# Mutations in a minibinder against a Lolium exonuclease domain protein

The target is a 3'-5' exonuclease domain-containing protein from Lolium, possibly a single domain of it.

Target sequence: MDFKVTYTLRAKRVERWIRAVKRDFLDVAEIKVVGLDCEFTDPRRRGNQRAAVLQLSVAQETLVFQIVHADEVPQLLIDFLADKNIRFCGAAIHNDVNMLRSYRIIGIPSAINLQQILRNPVPNKQTPSLYDLANHYIGMGLEQKKKVNKKNKPPKTAKELEEEALIFGWGDFPLSHKQLQYAALDARLGFELGRRHFRALGYNSKCDRLELNIYE

Starting binder sequence: MKKIADEERAYFYVKIKASGKFSEKQFKEIDKILRALKKLGVSFDLTFTDDSISLFLNFSDKKKMSSKEFRRFIRKVRKLFRDLGLTIDDAA

Structure prediction before any mutation:
Amino acid sequence: MDFKVTYTLRAKRVERWIRAVKRDFLDVAEIKVVGLDCEFTDPRRRGNQRAAVLQLSVAQETLVFQIVHADEVPQLLIDFLADKNIRFCGAAIHNDVNMLRSYRIIGIPSAINLQQILRNPVPNKQTPSLYDLANHYIGMGLEQKKKVNKKNKPPKTAKELEEEALIFGWGDFPLSHKQLQYAALDARLGFELGRRHFRALGYNSKCDRLELNIYE
Amino acid sequence: MKKIADEERAYFYVKIKASGKFSEKQFKEIDKILRALKKLGVSFDLTFTDDSISLFLNFSDKKKMSSKEFRRFIRKVRKLFRDLGLTIDDAA
């Protein structure tokens, strides 16, 4: 089954995406699971850091909503996130919930932190990363995200520029294919880990293991 | 090119297919095309899989573009994708 990513700044496109995933997956599912993640504006700039990107994943569908550049935040999205019957799954998800408040998204009552509900598979690590969980529970071979060097050294190569954008470039339009692949993966992992943990059926998904072809 | 109504002039759909999966080189060239669209003040959505991109171009925030300018722009976009070895479907 093909993985599909929708990248938009438009409230009407977000609404259409939500209606489609409700119609095709969530309305027919007894246990409703959505993967959720955010990316944030560059903390080195003046002003308060904000959520730059909101990602939602259901089955093979992933929305990448660059909310910092949105024409508006649709009420349908606010109501979708507020639905107590929908389990929004991600790592450290309460940070994401807090950062979304500046967009009139005042709460996500069924936000589920996968780090709290899944057993920690990594000895001598206090809190497993999302990738630690995916590697153990799904069997993926994901390399951990690199930690940013605090020294302000300008990037010299195209590869270094890509790596910097994956950390600090989320407020820039348009996002690159690498940024879109990264953002989509995190939400997709939230969905798949949550779906497996809750044994949620009815997504017409045959993916017990995520193969994210857009990253190769 | 279809005759232009105000709403139709504001929007354009492009579907782009690879013959297999998109290569990393093809994705990097697509990134360049999308950055060029931003420079022209054209907003967009996209939906992609490993072998297709559906691109929705929105000209609503631009001053009116003549039918000639629009056709020239679309021809340039088609050429860039064809030069990458990609097929294009301008589905309405």

All structures and binding effects described here were predicted by computation, and none was measured.

1. The first step introduced K38→R/T49→S, which was predicted to enhance binding. In the binder's first helix, R38 lay against target F173 and P174, as the lysine had. In its second strand, T49 had rested on target K4, whereas the smaller serine only grazed D2, F3 and K4. Binder L34 also gained contact with target P174, and binder F44 moved from P174 to Y7. These rearrangements may have improved the fit, but neither mutation could be credited alone. The variant became the parent sequence.

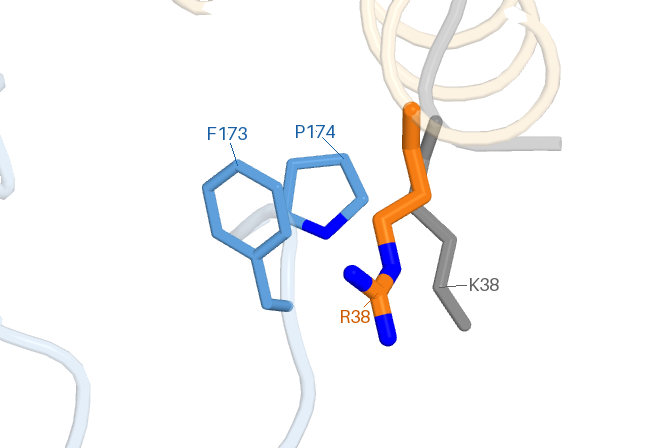
K38→R beside target F173 and P174, with the old side chain in gray, the new one in orange and target residues in blue. These views use one predicted model apiece and draw its polar contacts as dashes; the description keeps to bonds found in a majority of the models.

2. The helix mutant E24→D/D31→E was classed as neutral in predicted affinity. The shorter D24 kept its hydrogen bond to target H177 and its salt bridge with K178. The longer E31 gave up the aspartate's hydrogen bonds to H177 and lay along target P174 and S176. New contacts from binder F22 and F27 may have offset that loss. The parent sequence was retained.

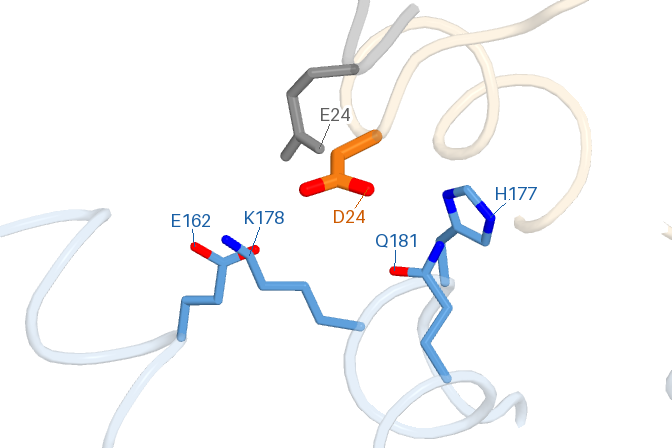
E24→D with target E162, H177, K178 and Q181.

3. For F27→T/S49→Y, the computed verdict was detrimental. Y49 reached from the strand to target D2 and K4, and T27 in the helix still touched H177. However, binder E24 and D31 lost side-chain hydrogen bonds to H177, and E24 lost its salt bridge with target K178. The large ring at position 27 may have helped seat the helix in a way threonine could not. The variant was set aside.

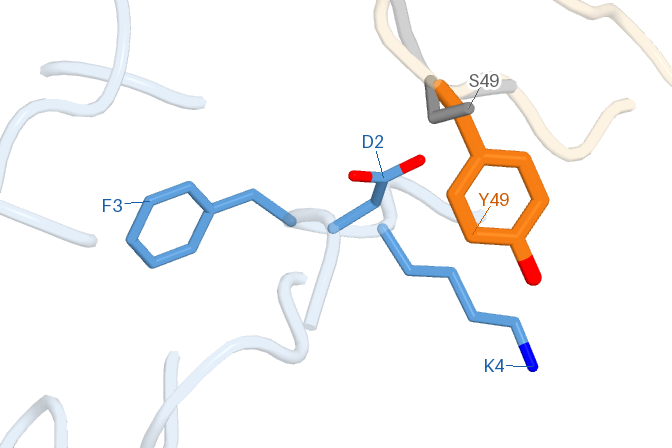
S49→Y with target D2, F3 and K4.

4. The K28→D/D51→E change seemed to hurt predicted binding and was dropped. Helix residue K28 had only brushed target E162 and H177, and D28 brushed H177 alone. Loop residue D51 had sat near the similarly charged target D2, which E51 scarcely reached. Elsewhere, binder E24 lost its hydrogen bond to H177. Placing another negative charge near the acidic E162 may have been unfavorable, although such faint contacts offered little explanation.

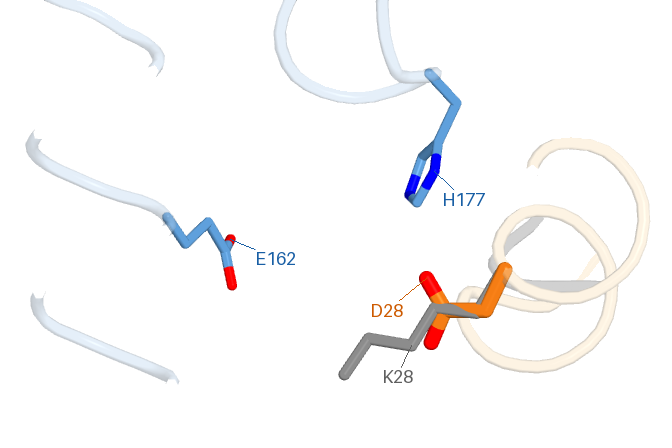
K28→D with target E162 and H177.

5. The E24→W/D45→R variant was predicted to engage the target far less strongly than the parent sequence did. No reliable bound arrangement emerged, so its contacts could not be read. In the parent, strand residue D45 had hydrogen-bonded to target T8, formed a salt bridge with R10 and touched R13. An arginine there would probably be repelled by this basic patch. Tryptophan also removed the charge that had paired position 24 with target K178. Neither mutation was kept.

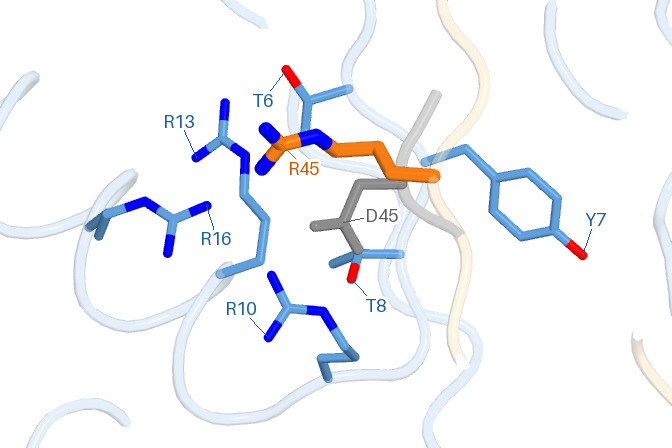
D45→R, with the variant laid onto the parent's pose, beside target T6, Y7, T8, R10, R13 and R16.

6. In the model, E24→D/L46→F left the binder about as sticky toward the target as before. Strand residue F46 kept the leucine's backbone hydrogen bond and side-chain contact with target Y7, and also reached L180. D24, unlike in step 2, made no lasting contact with the target. Either the larger ring compensated, or the polar contacts of position 24 mattered little. The parent sequence stayed in place.

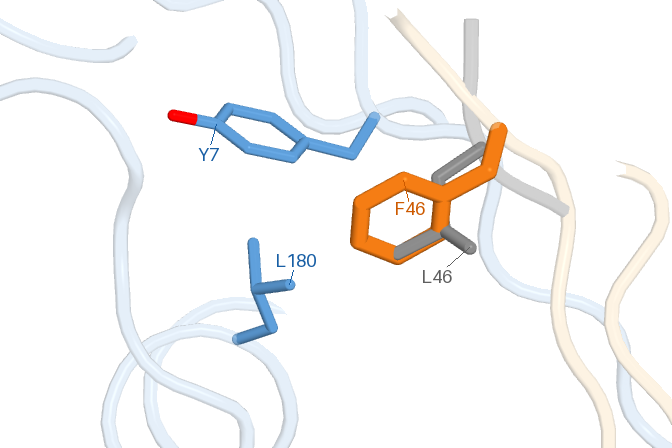
L46→F with target Y7 and L180.

7. Next came F44→H/L46→D, both in the second strand, with no appreciable effect on predicted binding. H44 stayed against target F173 and exchanged Y7 for P174. D46 preserved the backbone bond to target Y7 and added a hydrogen bond to H177, while binder E24 lost its own. Pairing between strands uses main-chain atoms, which may explain why so different a side chain was tolerated. The parent was unchanged.

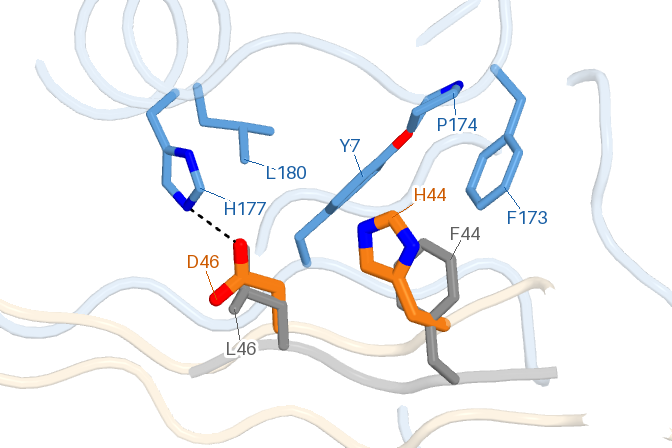
L46→D and F44→H with target Y7, F173, P174, H177 and L180.

8. The R35→E/D51→N mutant was also classed as neutral in computed affinity and was not adopted. Helix residue R35 had leaned on target P174, whereas E35 only skimmed F173 and P174. N51 removed the negative charge near target D2 but formed no stable contact. Both positions appeared peripheral, though a small loss and a small gain could have cancelled.

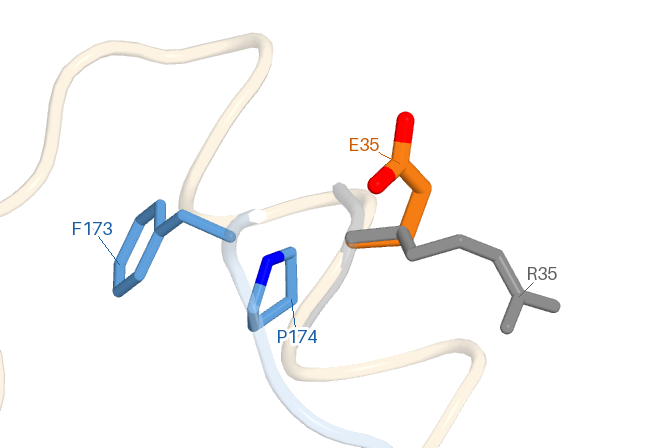
R35→E with target F173 and P174.

9. The E24→K/F44→Y variant was judged detrimental to predicted binding. Reversing the charge at position 24 removed the interactions with target H177 and K178, leaving only a glancing contact with E216. Y44 kept the phenylalanine's contacts with target Y7 and F173 and added P174. Lysine may have been repelled by K178, or the new hydroxyl may have suited its largely nonpolar surroundings poorly. The variant was discarded.

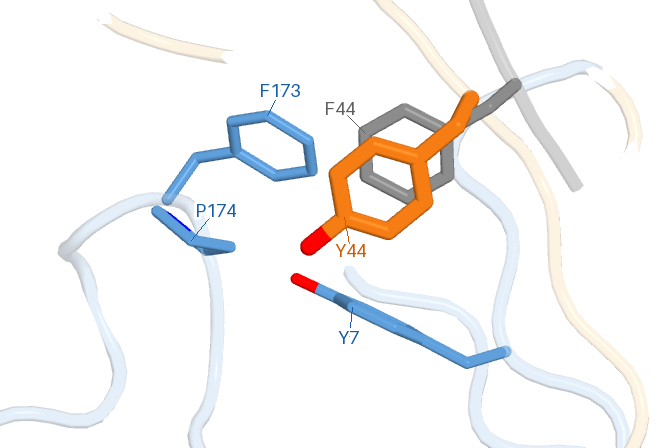
F44→Y with target Y7, F173 and P174.

10. The K21→L/F44→Y change appeared to hurt predicted binding severely and was rejected. Binder loop position 21 had no persistent target contact with either side chain. Y44 this time touched target F173 but lost Y7, too small a difference to account for so large a decline. Both variants carrying Y44 fared poorly, which cast suspicion on the tyrosine, but it was never tested alone.

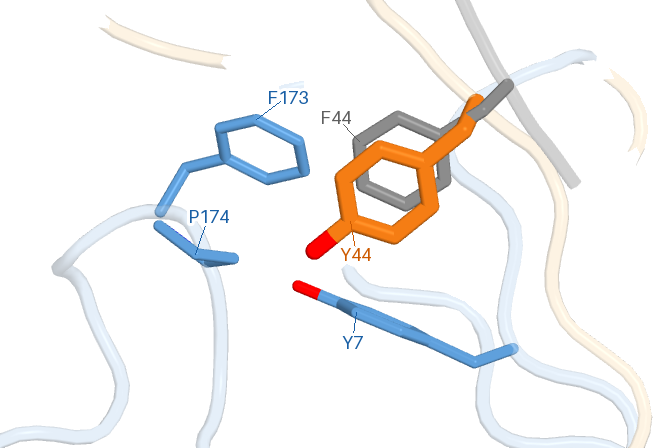
F44→Y, here from the variant with K21→L, beside target Y7, F173 and P174.

11. With D45→N/L46→I, the binder was expected to hold the target much less tightly than the parent sequence did. I46 retained the backbone bond and side-chain contact with target Y7. N45 still touched target T8 and R13, but lost the hydrogen bond to T8 and the salt bridge with R10. Asparagine is close to aspartate in size and lacks its charge, so the result suggested that this site needed the carboxylate, although I46 may have contributed. The parent was kept.

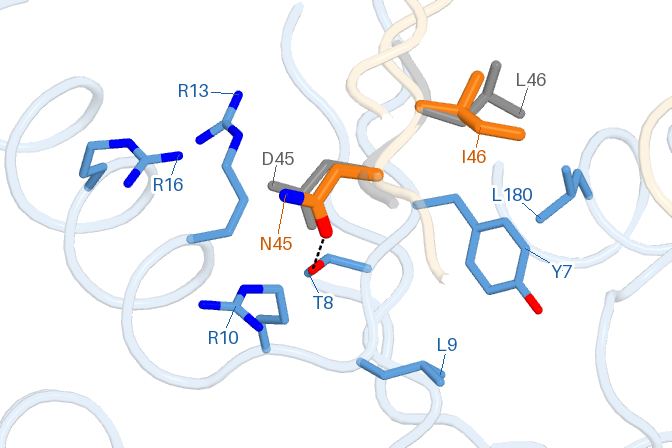
D45→N and L46→I with target Y7, T8, L9, R10, R13, R16 and L180.

12. The strand mutations S43→Y/D45→Y made the modelled binder less sticky toward the target. Y43 lay against target R10, which serine had hardly reached. Y45 touched target T8 and hydrogen-bonded to R13, but the T8 hydrogen bond and R10 salt bridge were gone. The binder also shifted on the target, and its helix lost polar contacts with H177 and K178. Aromatic contacts with the arginines apparently did not replace the charge pair, and the variant was not pursued.

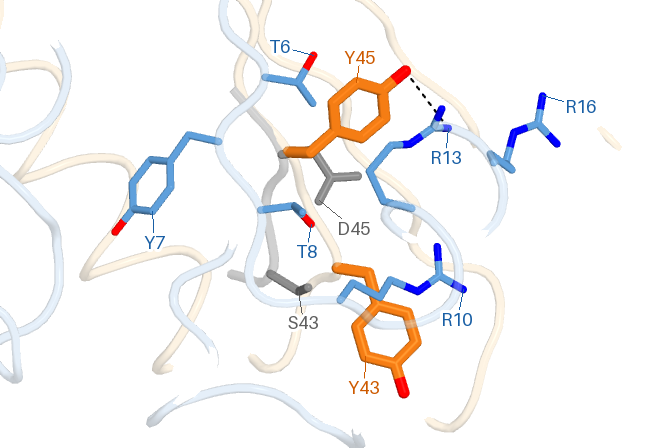
D45→Y and S43→Y with target T6, Y7, T8, R10, R13 and R16.

13. The following step tested Y11→T/R38→H, and the prediction was reduced binding. Binder loop position 11 made no consistent target contact before or after. H38 rested on target F173 and P174 as arginine had, while binder F44 moved from Y7 to P174. These contacts did not explain the decline, which might instead have arisen within the binder's own fold. The parent sequence remained.

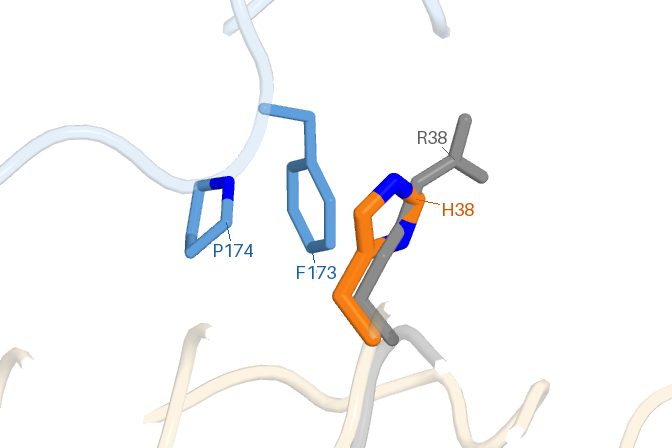
R38→H with target F173 and P174.

14. The R35→I/F48→M mutant fell in the neutral class for predicted affinity. I35 touched target P174 as arginine had. Strand residue M48 kept the backbone hydrogen bond to target V5 and the contact with L180, but lost the ring's contacts with V5 and Q181. Binder T47 also lost its hydrogen bond to target T6. A flexible hydrophobic side chain seemed adequate at position 48, but the variant was not carried forward.

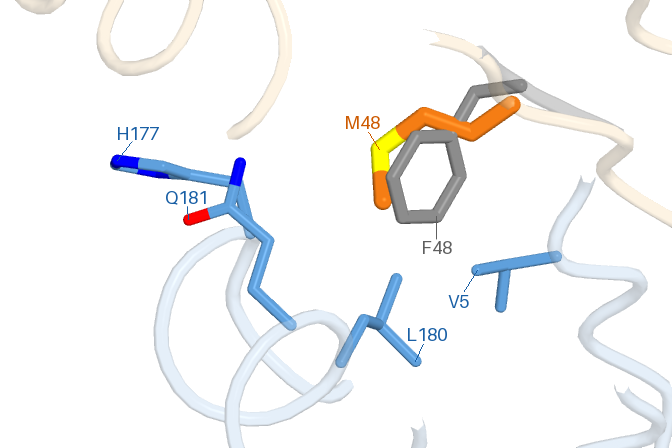
F48→M with target V5, H177, L180 and Q181.

15. For the helix pair L34→A/R38→H, the computed effect was inconsequential. A34 still touched target P174 despite its smaller size, and H38 again matched arginine's contacts with F173 and P174. Histidine was therefore tolerated in this setting, which hinted that Y11→T had contributed to the decline in step 13. The parent sequence was again retained.

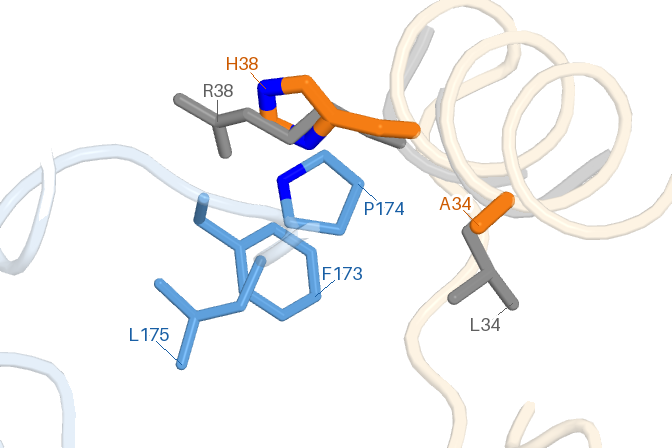
R38→H and L34→A with target F173, P174 and L175.

16. The F27→Y/D31→R change in the helix seemed to help predicted binding. F27 had touched only target H177, whereas Y27 also lay against S176 and L180 and hydrogen-bonded to the backbone of L175. R31 replaced the aspartate's bonds to H177 with hydrogen bonds to the backbone of target P174 and L175. Binder L34 gained contacts with target Y7 and F173, while E24 lost its hydrogen bond and salt bridge. Both new side chains can donate hydrogen bonds, which probably suited the carbonyls of this target loop, though their contributions were not separated. The variant became the parent sequence.

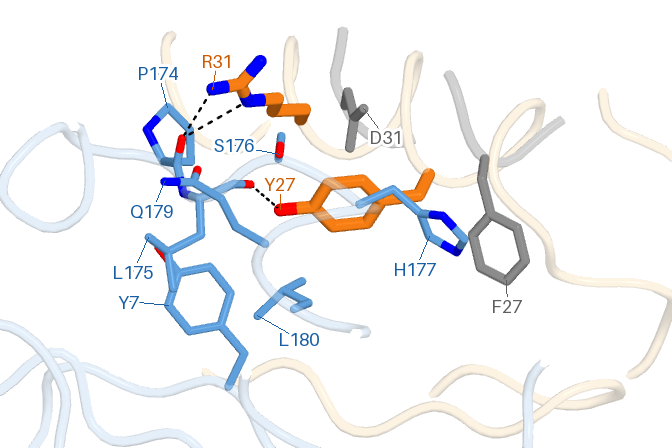
D31→R and F27→Y with target Y7, P174, L175, S176, H177, Q179 and L180.

The best design overall combined K38→R/T49→S from step 1 with F27→Y/D31→R from step 16. It was predicted to bind better than the starting design, and its interface was modelled with confidence.

Final binder sequence: MKKIADEERAYFYVKIKASGKFSEKQYKEIRKILRALRKLGVSFDLTFSDDSISLFLNFSDKKKMSSKEFRRFIRKVRKLFRDLGLTIDDAA

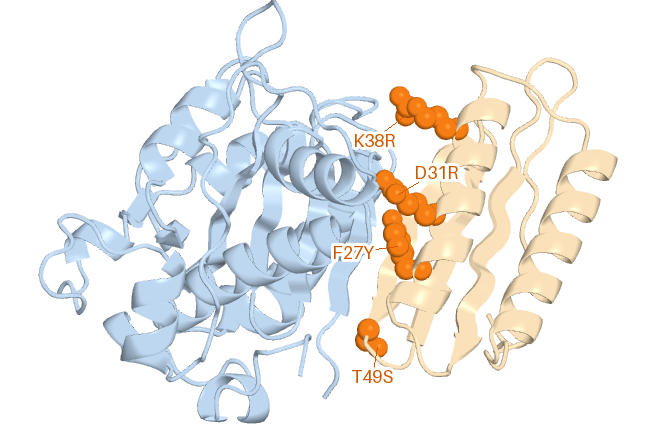
The final complex, with the target in pale blue, the binder in pale orange and side chains that differ from the start as orange spheres.

The predictions favored a binder that gripped two neighboring surfaces of this target. The first was the target strand from K4 to T8, paired through the backbone of binder positions 46 and 48. Position 46 tolerated varied side chains, while phenylalanine or methionine at 48 covered target L180. Aspartate at 45, facing target T8, R10 and R13, was the clearest preference, since every variant that replaced it fared worse.

The second surface ran from target F173 to L180. Here the predictions favored tyrosine at binder position 27 and arginine at 31, both hydrogen-bonded to the target's backbone. Leucine at 34 and phenylalanine at 44 met target Y7 and F173, though alanine and histidine, respectively, were tolerated. Arginine at 38 lay against target F173 and hydrogen-bonded to H69 in the final model. Position 35 accepted quite different side chains.

The predictions argued most strongly against a neutral or positive residue at binder position 45. Because mutations were always tested in pairs, the case was less certain against tyrosine at 44, threonine at 27, aspartate at 28, and lysine or tryptophan at 24.